# A nanobody against a type III secretion chaperone

The target is a type III secretion system chaperone from Succinivibrio, or possibly one domain of it.

Target sequence: MNAQELIKELGSNLGLELEFSEEHTCALKFGEVTVFFEEYEDKLYLICELGSSVGKEDLFPHLLSENYLGRATANAVLSHDEIKSEFMLHLILQQNITYQQFERILDNFVYTAKKYKNKLTSENMTEIEHEDNLLQVAVLKA

Starting nanobody: QVQLQESGGGLVQPGGSLRLSCAASGTISPLSGGGWYRQAPGKERELVASILSSGLKIYAESVEGRFTISRDNVKNTLYLQMNSLKPEDTAMYYCRDNDTHSWGQGTQVTVSS

Co-folded model of the target and the binder:
Amino acid sequence: MNAQELIKELGSNLGLELEFSEEHTCALKFGEVTVFFEEYEDKLYLICELGSSVGKEDLFPHLLSENYLGRATANAVLSHDEIKSEFMLHLILQQNITYQQFERILDNFVYTAKKYKNKLTSENMTEIEHEDNLLQVAVLKA
Amino acid sequence: QVQLQESGGGLVQPGGSLRLSCAASGTISPLSGGGWYRQAPGKERELVASILSSGLKIYAESVEGRFTISRDNVKNTLYLQMNSLKPEDTAMYYCRDNDTHSWGQGTQVTVSS
């Protein structure tokens, strides 16, 4: 299914008429998580703002580490919108996925966004440093 | 052929709570995609809350933070917990199975002092 078909089917399963605007975007709020859907170059983007980056530049190396291999982010990408001073999460969907695959991907994206919204607004910055020490031995042989 | 039966409506004072239930029955019947709608006299039916088969939920802006949709997949029952009820919430409430487009008969909620 293409991006328009996926969004239309999502709307149908929610009991809504959902379609892209003239700017090729739409949005849904899932609790505290707002997901923006954007169609660009025949691809569907899931986009979420995670919170203010002001005064949190020391978190940038950790966010880059979280992106490594996409495992912690469920293949989504953590980034920084410098103009808005916002931490961002996005995912670019593969072409020709089924609606069932799309709904599962969307559910995982919302869960991941909620996880990082909580991490980036909490006191967890000091606890992050303790968890990284246990994995250094495996890298020495590469 | 899905049959939907709403219950739990009634008369309640402003600030009160009600829990609506929608039991689904039939030959194939999960409320895998389901929702609650309401219609006040002389108004169009509007979506109140919806839940996807994945468990993702959406709410109308007017009820967000006050209402909670949930589903029991074992009982094939959809719930709407309504807290902090207001006179503006007075309506007939309908359950819908969004996969089969089936509707229940409705249950009346009246919020009045």
């Amino acid at each position: 299914m293409n991006a328009q078909e996926l969004i239309k089917e999502l709307g149908s399963n929610l009991g809504l008429e959902l379609e892209f605007s003239e700017e090729h975007t739409c949005a849904l709020k899932f609790g505290e998580v707002t997901v923006f859907f954007e169609e660009y170059e025949d691809k569907l983007y899931l986009i979420c703002e995670l919170g203010s980056s002001v005064g949190k530049e020391d978190l940038f190396p950790h966010l880059l580490s979280e992106n490594y291999l996409g495992r912690a982010t469920a293949n989504a990408v953590l980034s920084h919108d410098e103009i808005k001073s916002e931490f961002m999460l996005h995912l670019i969907l593969q072409q020709n996925i089924t609606y069932q695959q799309f709904e599962r991907i969307l559910d995982n994206f919302v869960y991941t966004a909620k996880k990082y919204k909580n991490k980036l607004t909490s006191e967890n910055m000091t606890e992050i440093e303790h968890e990284d020490n246990l994995l250094q031995v495996a890298v020495l042989k590469a | 052929q899905v049959q939907l039966q709403e219950s739990g409506g009634g008369l309640v004072q402003p600030g009160g709570s009600l829990r609506l239930s929608c039991a689904a029955s039939g030959t194939i019947s999960p409320l895998s995609g389901g929702g609650w709608y309401r219609q006040a006299p002389g108004k169009e039916r509007e979506l109140v809350a919806s839940i996807l088969s994945s468990g993702l939920k959406i709410y109308a802006e007017s009820v967000e933070g006050r209402f909670t949709i949930s589903r029991d997949n074992v009982k094939n029952t959809l719930y709407l917990q309504m807290n902090s009820l207001k006179p503006e919430d007075t309506a007939m409430y309908y359950c819908r199975d969004n996969d089969t487009h089936s509707w229940g008969q409705g249950t009346q909620v009246t919020v009045s002092s």

Numbering runs sequentially along each chain, without an antibody scheme. The site spans a helix and loop (target Leu10 to Leu16), a strand around Phe30, and a helical face bearing Glu103 and Asp107. Every structure and every mutation's effect here is inferred from computer prediction, with nothing measured.

## The CDR2 and CDR3 loops

What happens with threonine in place of the nanobody's Ser54 and glutamine in place of Asn98?

The candidate is expected to be a stronger binder and becomes the working design. Thr54 lies against target Glu103 and Asp107, as serine did, and adds hydrogen bonds to Glu103, whose carboxylate suits a hydroxyl partner. Gln98 still touches target Asn13 but lacks asparagine's bond to its backbone. Neither mutation can be credited alone.

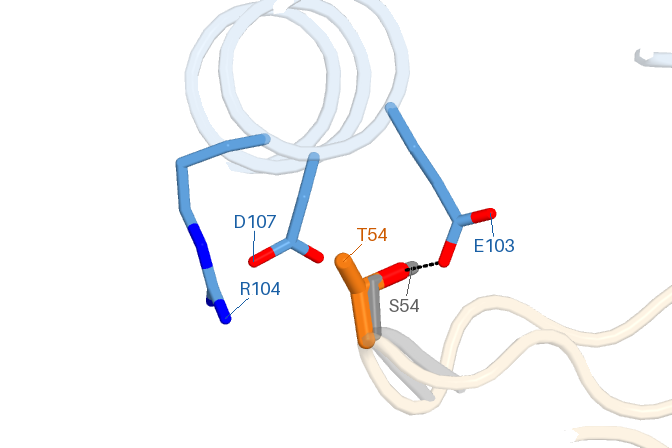
Threonine (orange) in place of Ser54 (gray), with target Glu103, Arg104 and Asp107 (blue). Dashes in these pictures mark polar contacts in a single prediction; the text follows the consensus of the predictions, so the two can differ.

How does the design fare with glutamine in place of Lys57 and phenylalanine in place of Ile58?

Predicted binding is about the same, so the working design stays. Position 57 only grazes the target either way. Phe58 keeps isoleucine's hydrophobic contacts with target Leu14 and Leu16 but loses Phe30, while binder Leu56 leaves target Asp107.

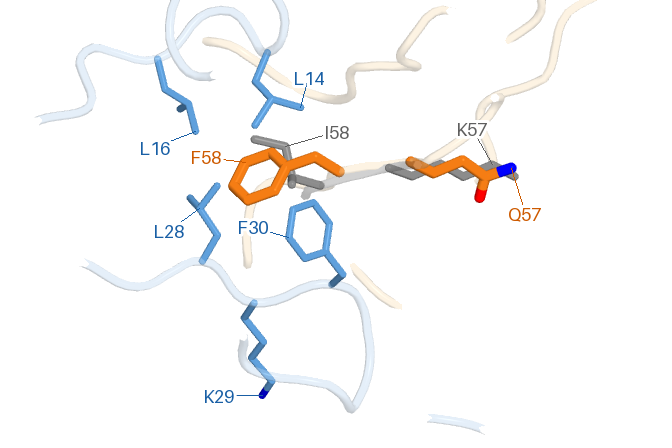
Glutamine in place of Lys57 and phenylalanine in place of Ile58, with target Leu14, Leu16 and Phe30.

What about valine in place of Asp99, in CDR3?

A stronger binder is expected, and Val99 is carried forward. Both side chains merely brush target Asn13, but neighboring binder Gln98 gains a hydrogen bond to the backbone of target Leu14. Removing aspartate may help the loop settle.

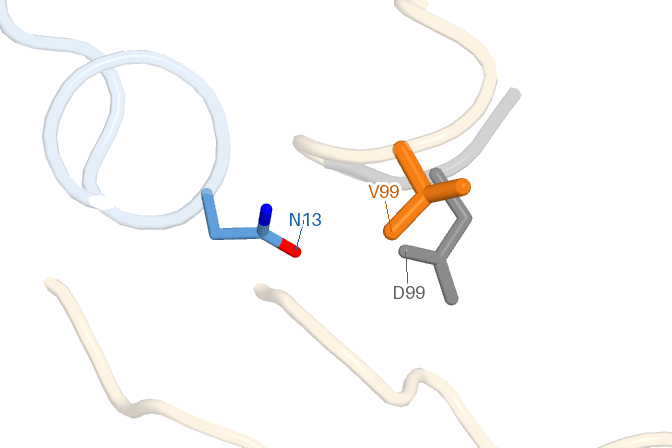
Valine in place of Asp99, beside target Asn13.

## Around target Asn13 and Leu14

What follows from arginine in place of Gly33, in CDR1, and valine in place of Ile58?

The candidate is expected to bind about as well and is not adopted. Glycine had no steady contact, whereas Arg33 hydrogen-bonds to target Asn13 and forms a salt bridge with target Glu103. Binder Glu64 also pairs with target Lys29. Losses may offset these gains: the shorter Val58 keeps target Leu14 and Phe30 but misses Leu16, binder Leu52 leaves target Leu10, and binder Thr54 loses a bond to Glu103.

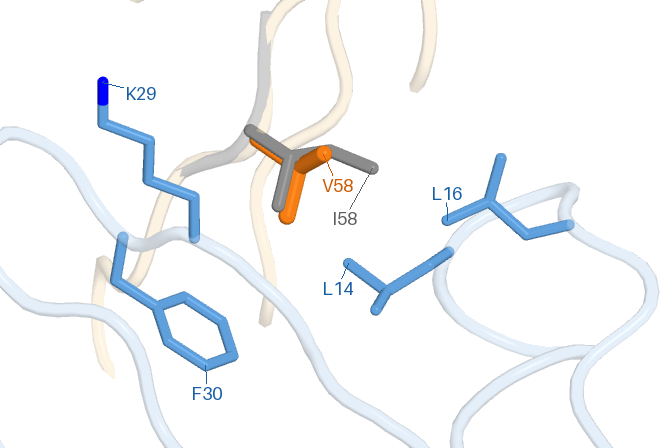
Valine in place of Ile58, with target Leu14, Leu16 and Phe30.

What do histidine in place of Ser50 and phenylalanine in place of Leu56 do?

This is expected to be a far weaker binder and is dropped. Ser50 hydrogen-bonded to the backbone of target Leu14, and Leu56 nestled among target Phe30, Leu106, Asp107 and Val110. No reliable binding arrangement emerges with the two rings. Either could be too bulky.

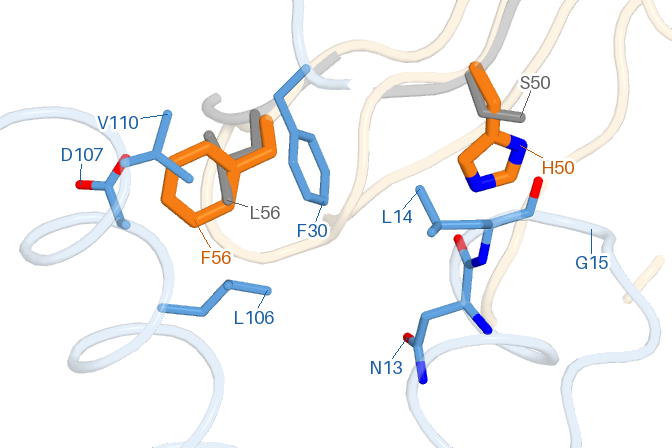
Histidine in place of Ser50 and phenylalanine in place of Leu56, overlaid on the earlier pose, with target Leu14, Phe30 and Val110.

And alanine in place of Ser50, with tyrosine in place of Ser53?

The prediction is a weaker binder, so neither is kept. Lacking a hydroxyl, Ala50 loses the bond to target Leu14. Tyr53 reaches target Gln100 but retains only the backbone bond of serine's two to target Glu103. The nanobody shifts: its Tyr37 and Arg96 find new backbone partners, while its Ile58 leaves target Leu14 and Leu16. The blame cannot be assigned to one mutation.

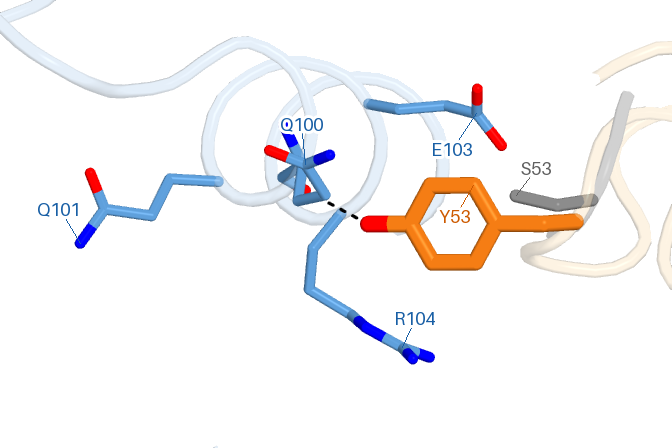
Tyrosine in place of Ser53, with target Gln100 and Glu103.

## CDR2 and the hydrophobic patch

What is the effect of aspartate in place of Ile58?

A far weaker binder is expected, and isoleucine stays. It rested on target Leu14, Leu16 and Phe30, and with aspartate the model cannot place the nanobody with confidence. Burying a charge among these nonpolar side chains is probably costly.

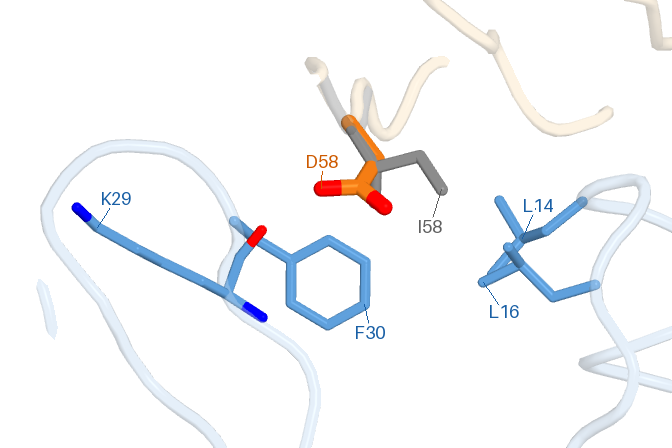
Aspartate in place of Ile58, overlaid on the earlier pose, with target Leu14, Leu16 and Phe30.

How about alanine in place of Leu52?

Predicted binding falls sharply, and the mutation is discarded. Leucine spanned target Leu10, Asn13, Leu14 and Glu103, linking the two helices. With alanine the complex has no dependable pose, probably because a methyl group cannot fill that space.

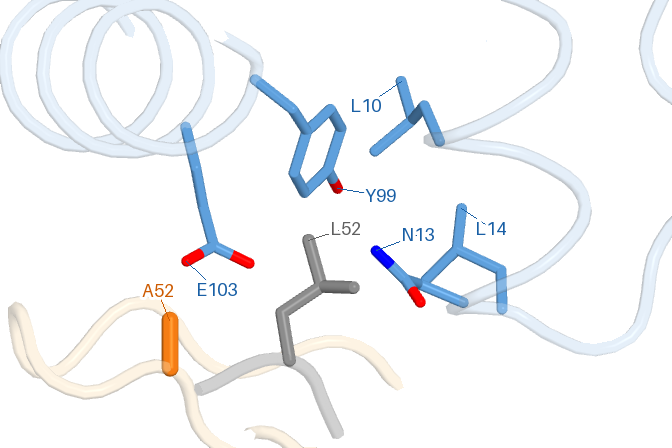
Alanine in place of Leu52, with target Leu10, Asn13, Leu14 and Glu103.

What comes of proline in place of Leu56?

The candidate is expected to be a much weaker binder and is set aside. Proline still meets target Phe30 and Asp107 but loses Leu106 and Val110. The nanobody shifts, with its Thr54 now touching target Arg104. Proline's short reach and rigid backbone may both contribute.

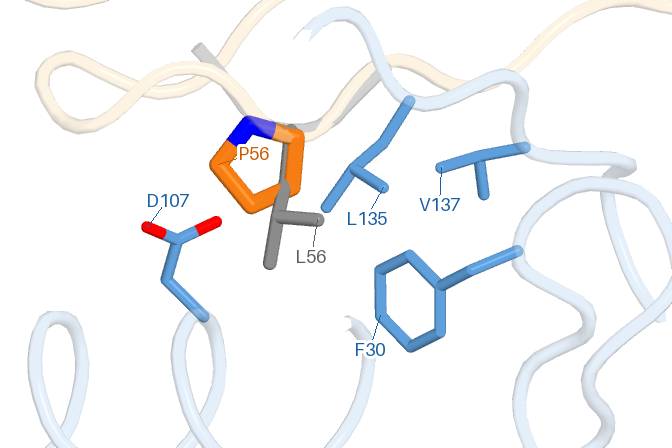
Proline in place of Leu56, with the old binder overlaid on the new pose, near target Phe30 and Asp107.

## CDR2 alongside CDR3

What happens with tyrosine in place of Ile58 and lysine in place of Val99?

Expected binding hardly moves, and the working design stands. Tyr58 keeps target Leu16 and trades Leu14 and Phe30 for Leu28, still a nonpolar setting. Lys99 hydrogen-bonds to target Asn13, which valine only skimmed. Binder Thr54 gains target Arg104, while binder Leu52 and Leu56 lose target Leu10 and Asp107, respectively.

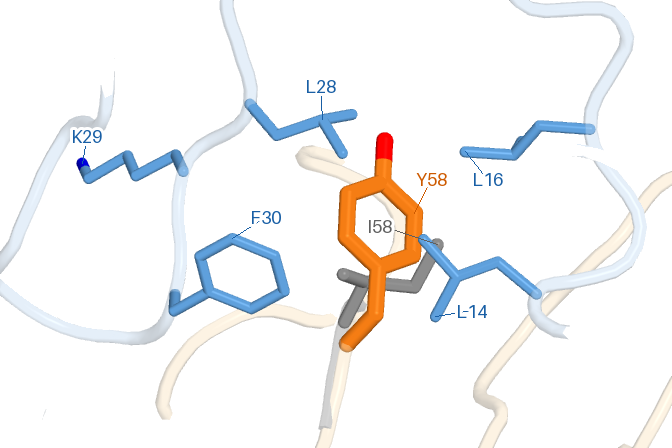
Tyrosine in place of Ile58, with target Leu14, Leu16, Leu28 and Phe30.

How do valine in place of Ile58 and aspartate in place of Val99 perform?

Together they are expected to give a weaker binder, and both are dropped. Val58 again misses target Leu16, and binder Leu52 leaves target Leu10. Asp99 scarcely touches the target, but binder Gln98 loses its bond to target Leu14. This mirrors the gain when aspartate was removed, pointing to Asp99, although Val58 may contribute.

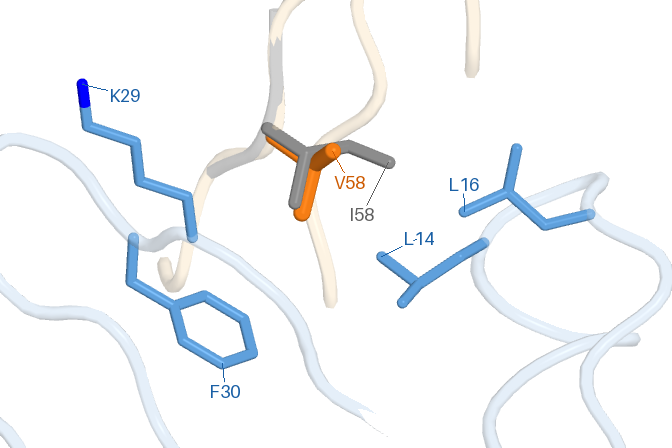
Valine in place of Ile58, shown against target Leu14, Leu16 and Phe30.

What about serine in place of Thr54 and tyrosine in place of Val99?

The predicted strength is essentially unchanged, and neither is adopted. Serine keeps threonine's bonds to target Glu103 and its contact with target Asp107, suggesting that the extra methyl group is dispensable here. Tyr99, like valine, only grazes target Asn13.

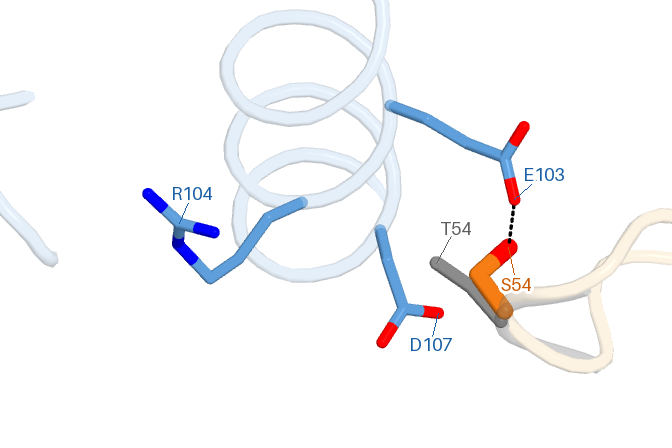
Serine in place of Thr54, with target Glu103, Arg104 and Asp107.

## Across the three loops

What results from alanine in place of Gly33 and tyrosine in place of Ile58?

This candidate is expected to be a stronger binder and becomes the working design. Alanine's methyl group touches target Asn13, giving CDR1 a contact that glycine lacked. Tyr58 covers target Leu14 and Leu16 but not Phe30, and binder Leu52 and Leu56 again lose target Leu10 and Asp107. Tyrosine brought no gain alongside Lys99, so Ala33 may matter, but it is never tested alone.

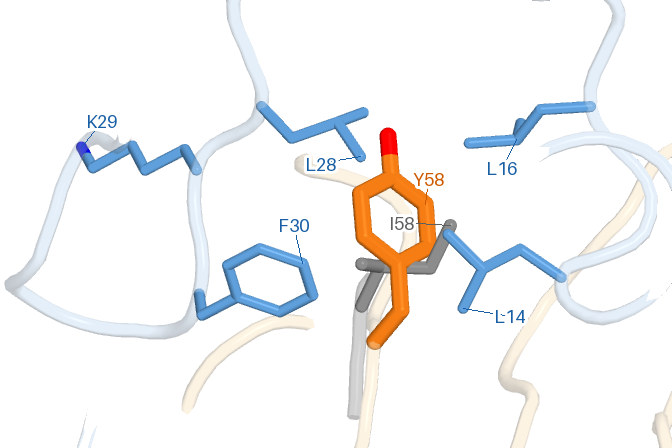
Tyrosine in place of Ile58, near target Leu14, Leu16 and Phe30.

What does glutamate in place of Leu52 do?

The expectation is a far weaker binder, so leucine remains. It sat against target Asn13, Leu14 and Glu103, and glutamate yields no trustworthy pose. A carboxylate probably fits poorly beside Leu14 and repels Glu103. Together with the alanine result, this suggests a need for nonpolar bulk.

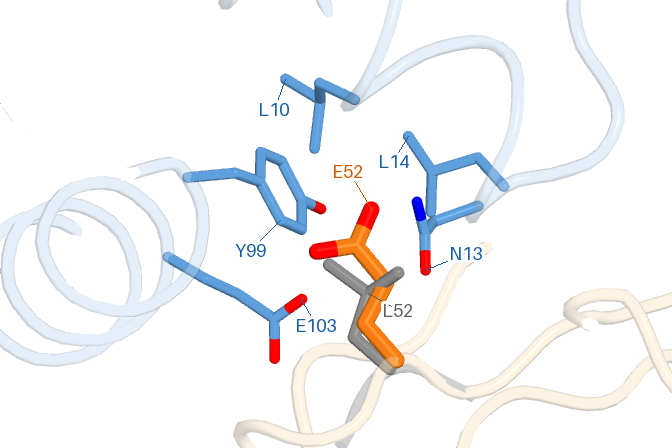
Glutamate in place of Leu52, overlaid on the earlier pose, with target Asn13, Leu14 and Glu103.

And alanine in place of Pro30, in CDR1, with serine in place of Thr100, in CDR3?

No real change in binding is expected, and the working design is retained. Neither position makes steady contact with the target before or after, which probably explains the indifference.

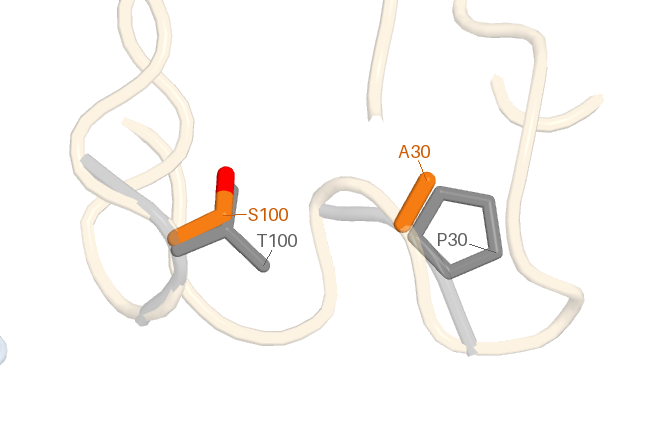
Alanine in place of Pro30 and serine in place of Thr100, with no target residue near enough to draw.

## What the target asks of a binder

The best design carries Ala33, Thr54, Tyr58, Gln98 and Val99. It is expected to be a far stronger binder than the starting nanobody, and its interface is modelled with confidence.

Final sequence: QVQLQESGGGLVQPGGSLRLSCAASGTISPLSAGGWYRQAPGKERELVASILSTGLKYYAESVEGRFTISRDNVKNTLYLQMNSLKPEDTAMYYCRDQVTHSWGQGTQVTVSS

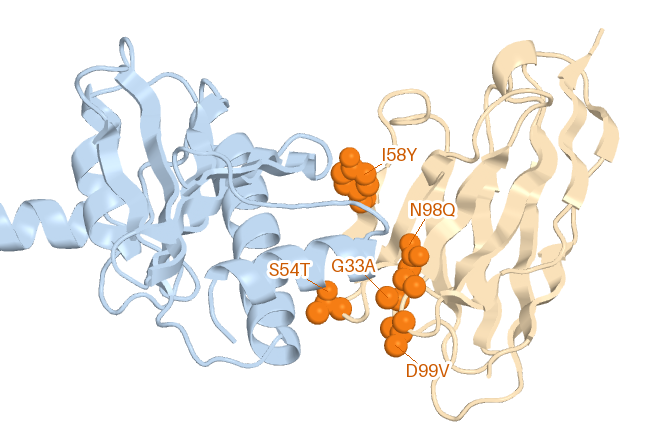
The final complex, with the target pale blue, the binder pale orange and the mutated side chains as orange spheres.

The predictions favor a hydrophobic core supplied by CDR2: leucine at 52 against target Leu14, leucine at 56 against target Phe30, Leu106 and Val110, and an aliphatic or aromatic side chain at 58 near target Leu14 and Leu16.

Around that core, they favor small hydroxyl side chains, with Ser50 bonding to the backbone of target Leu14, and Ser53 and either threonine or serine at 54 bonding to target Glu103. Binder Ala33 and Gln98 meet target Asn13, though the evidence for these and for the hydroxyl positions comes from paired mutations. Binder position 99 appears to tolerate valine, lysine or tyrosine.

The predictions argue against acidic side chains at binder positions 52, 58 and 99, alanine at 52 and proline at 56. They also disfavor histidine at 50 combined with phenylalanine at 56, and alanine at 50 combined with tyrosine at 53.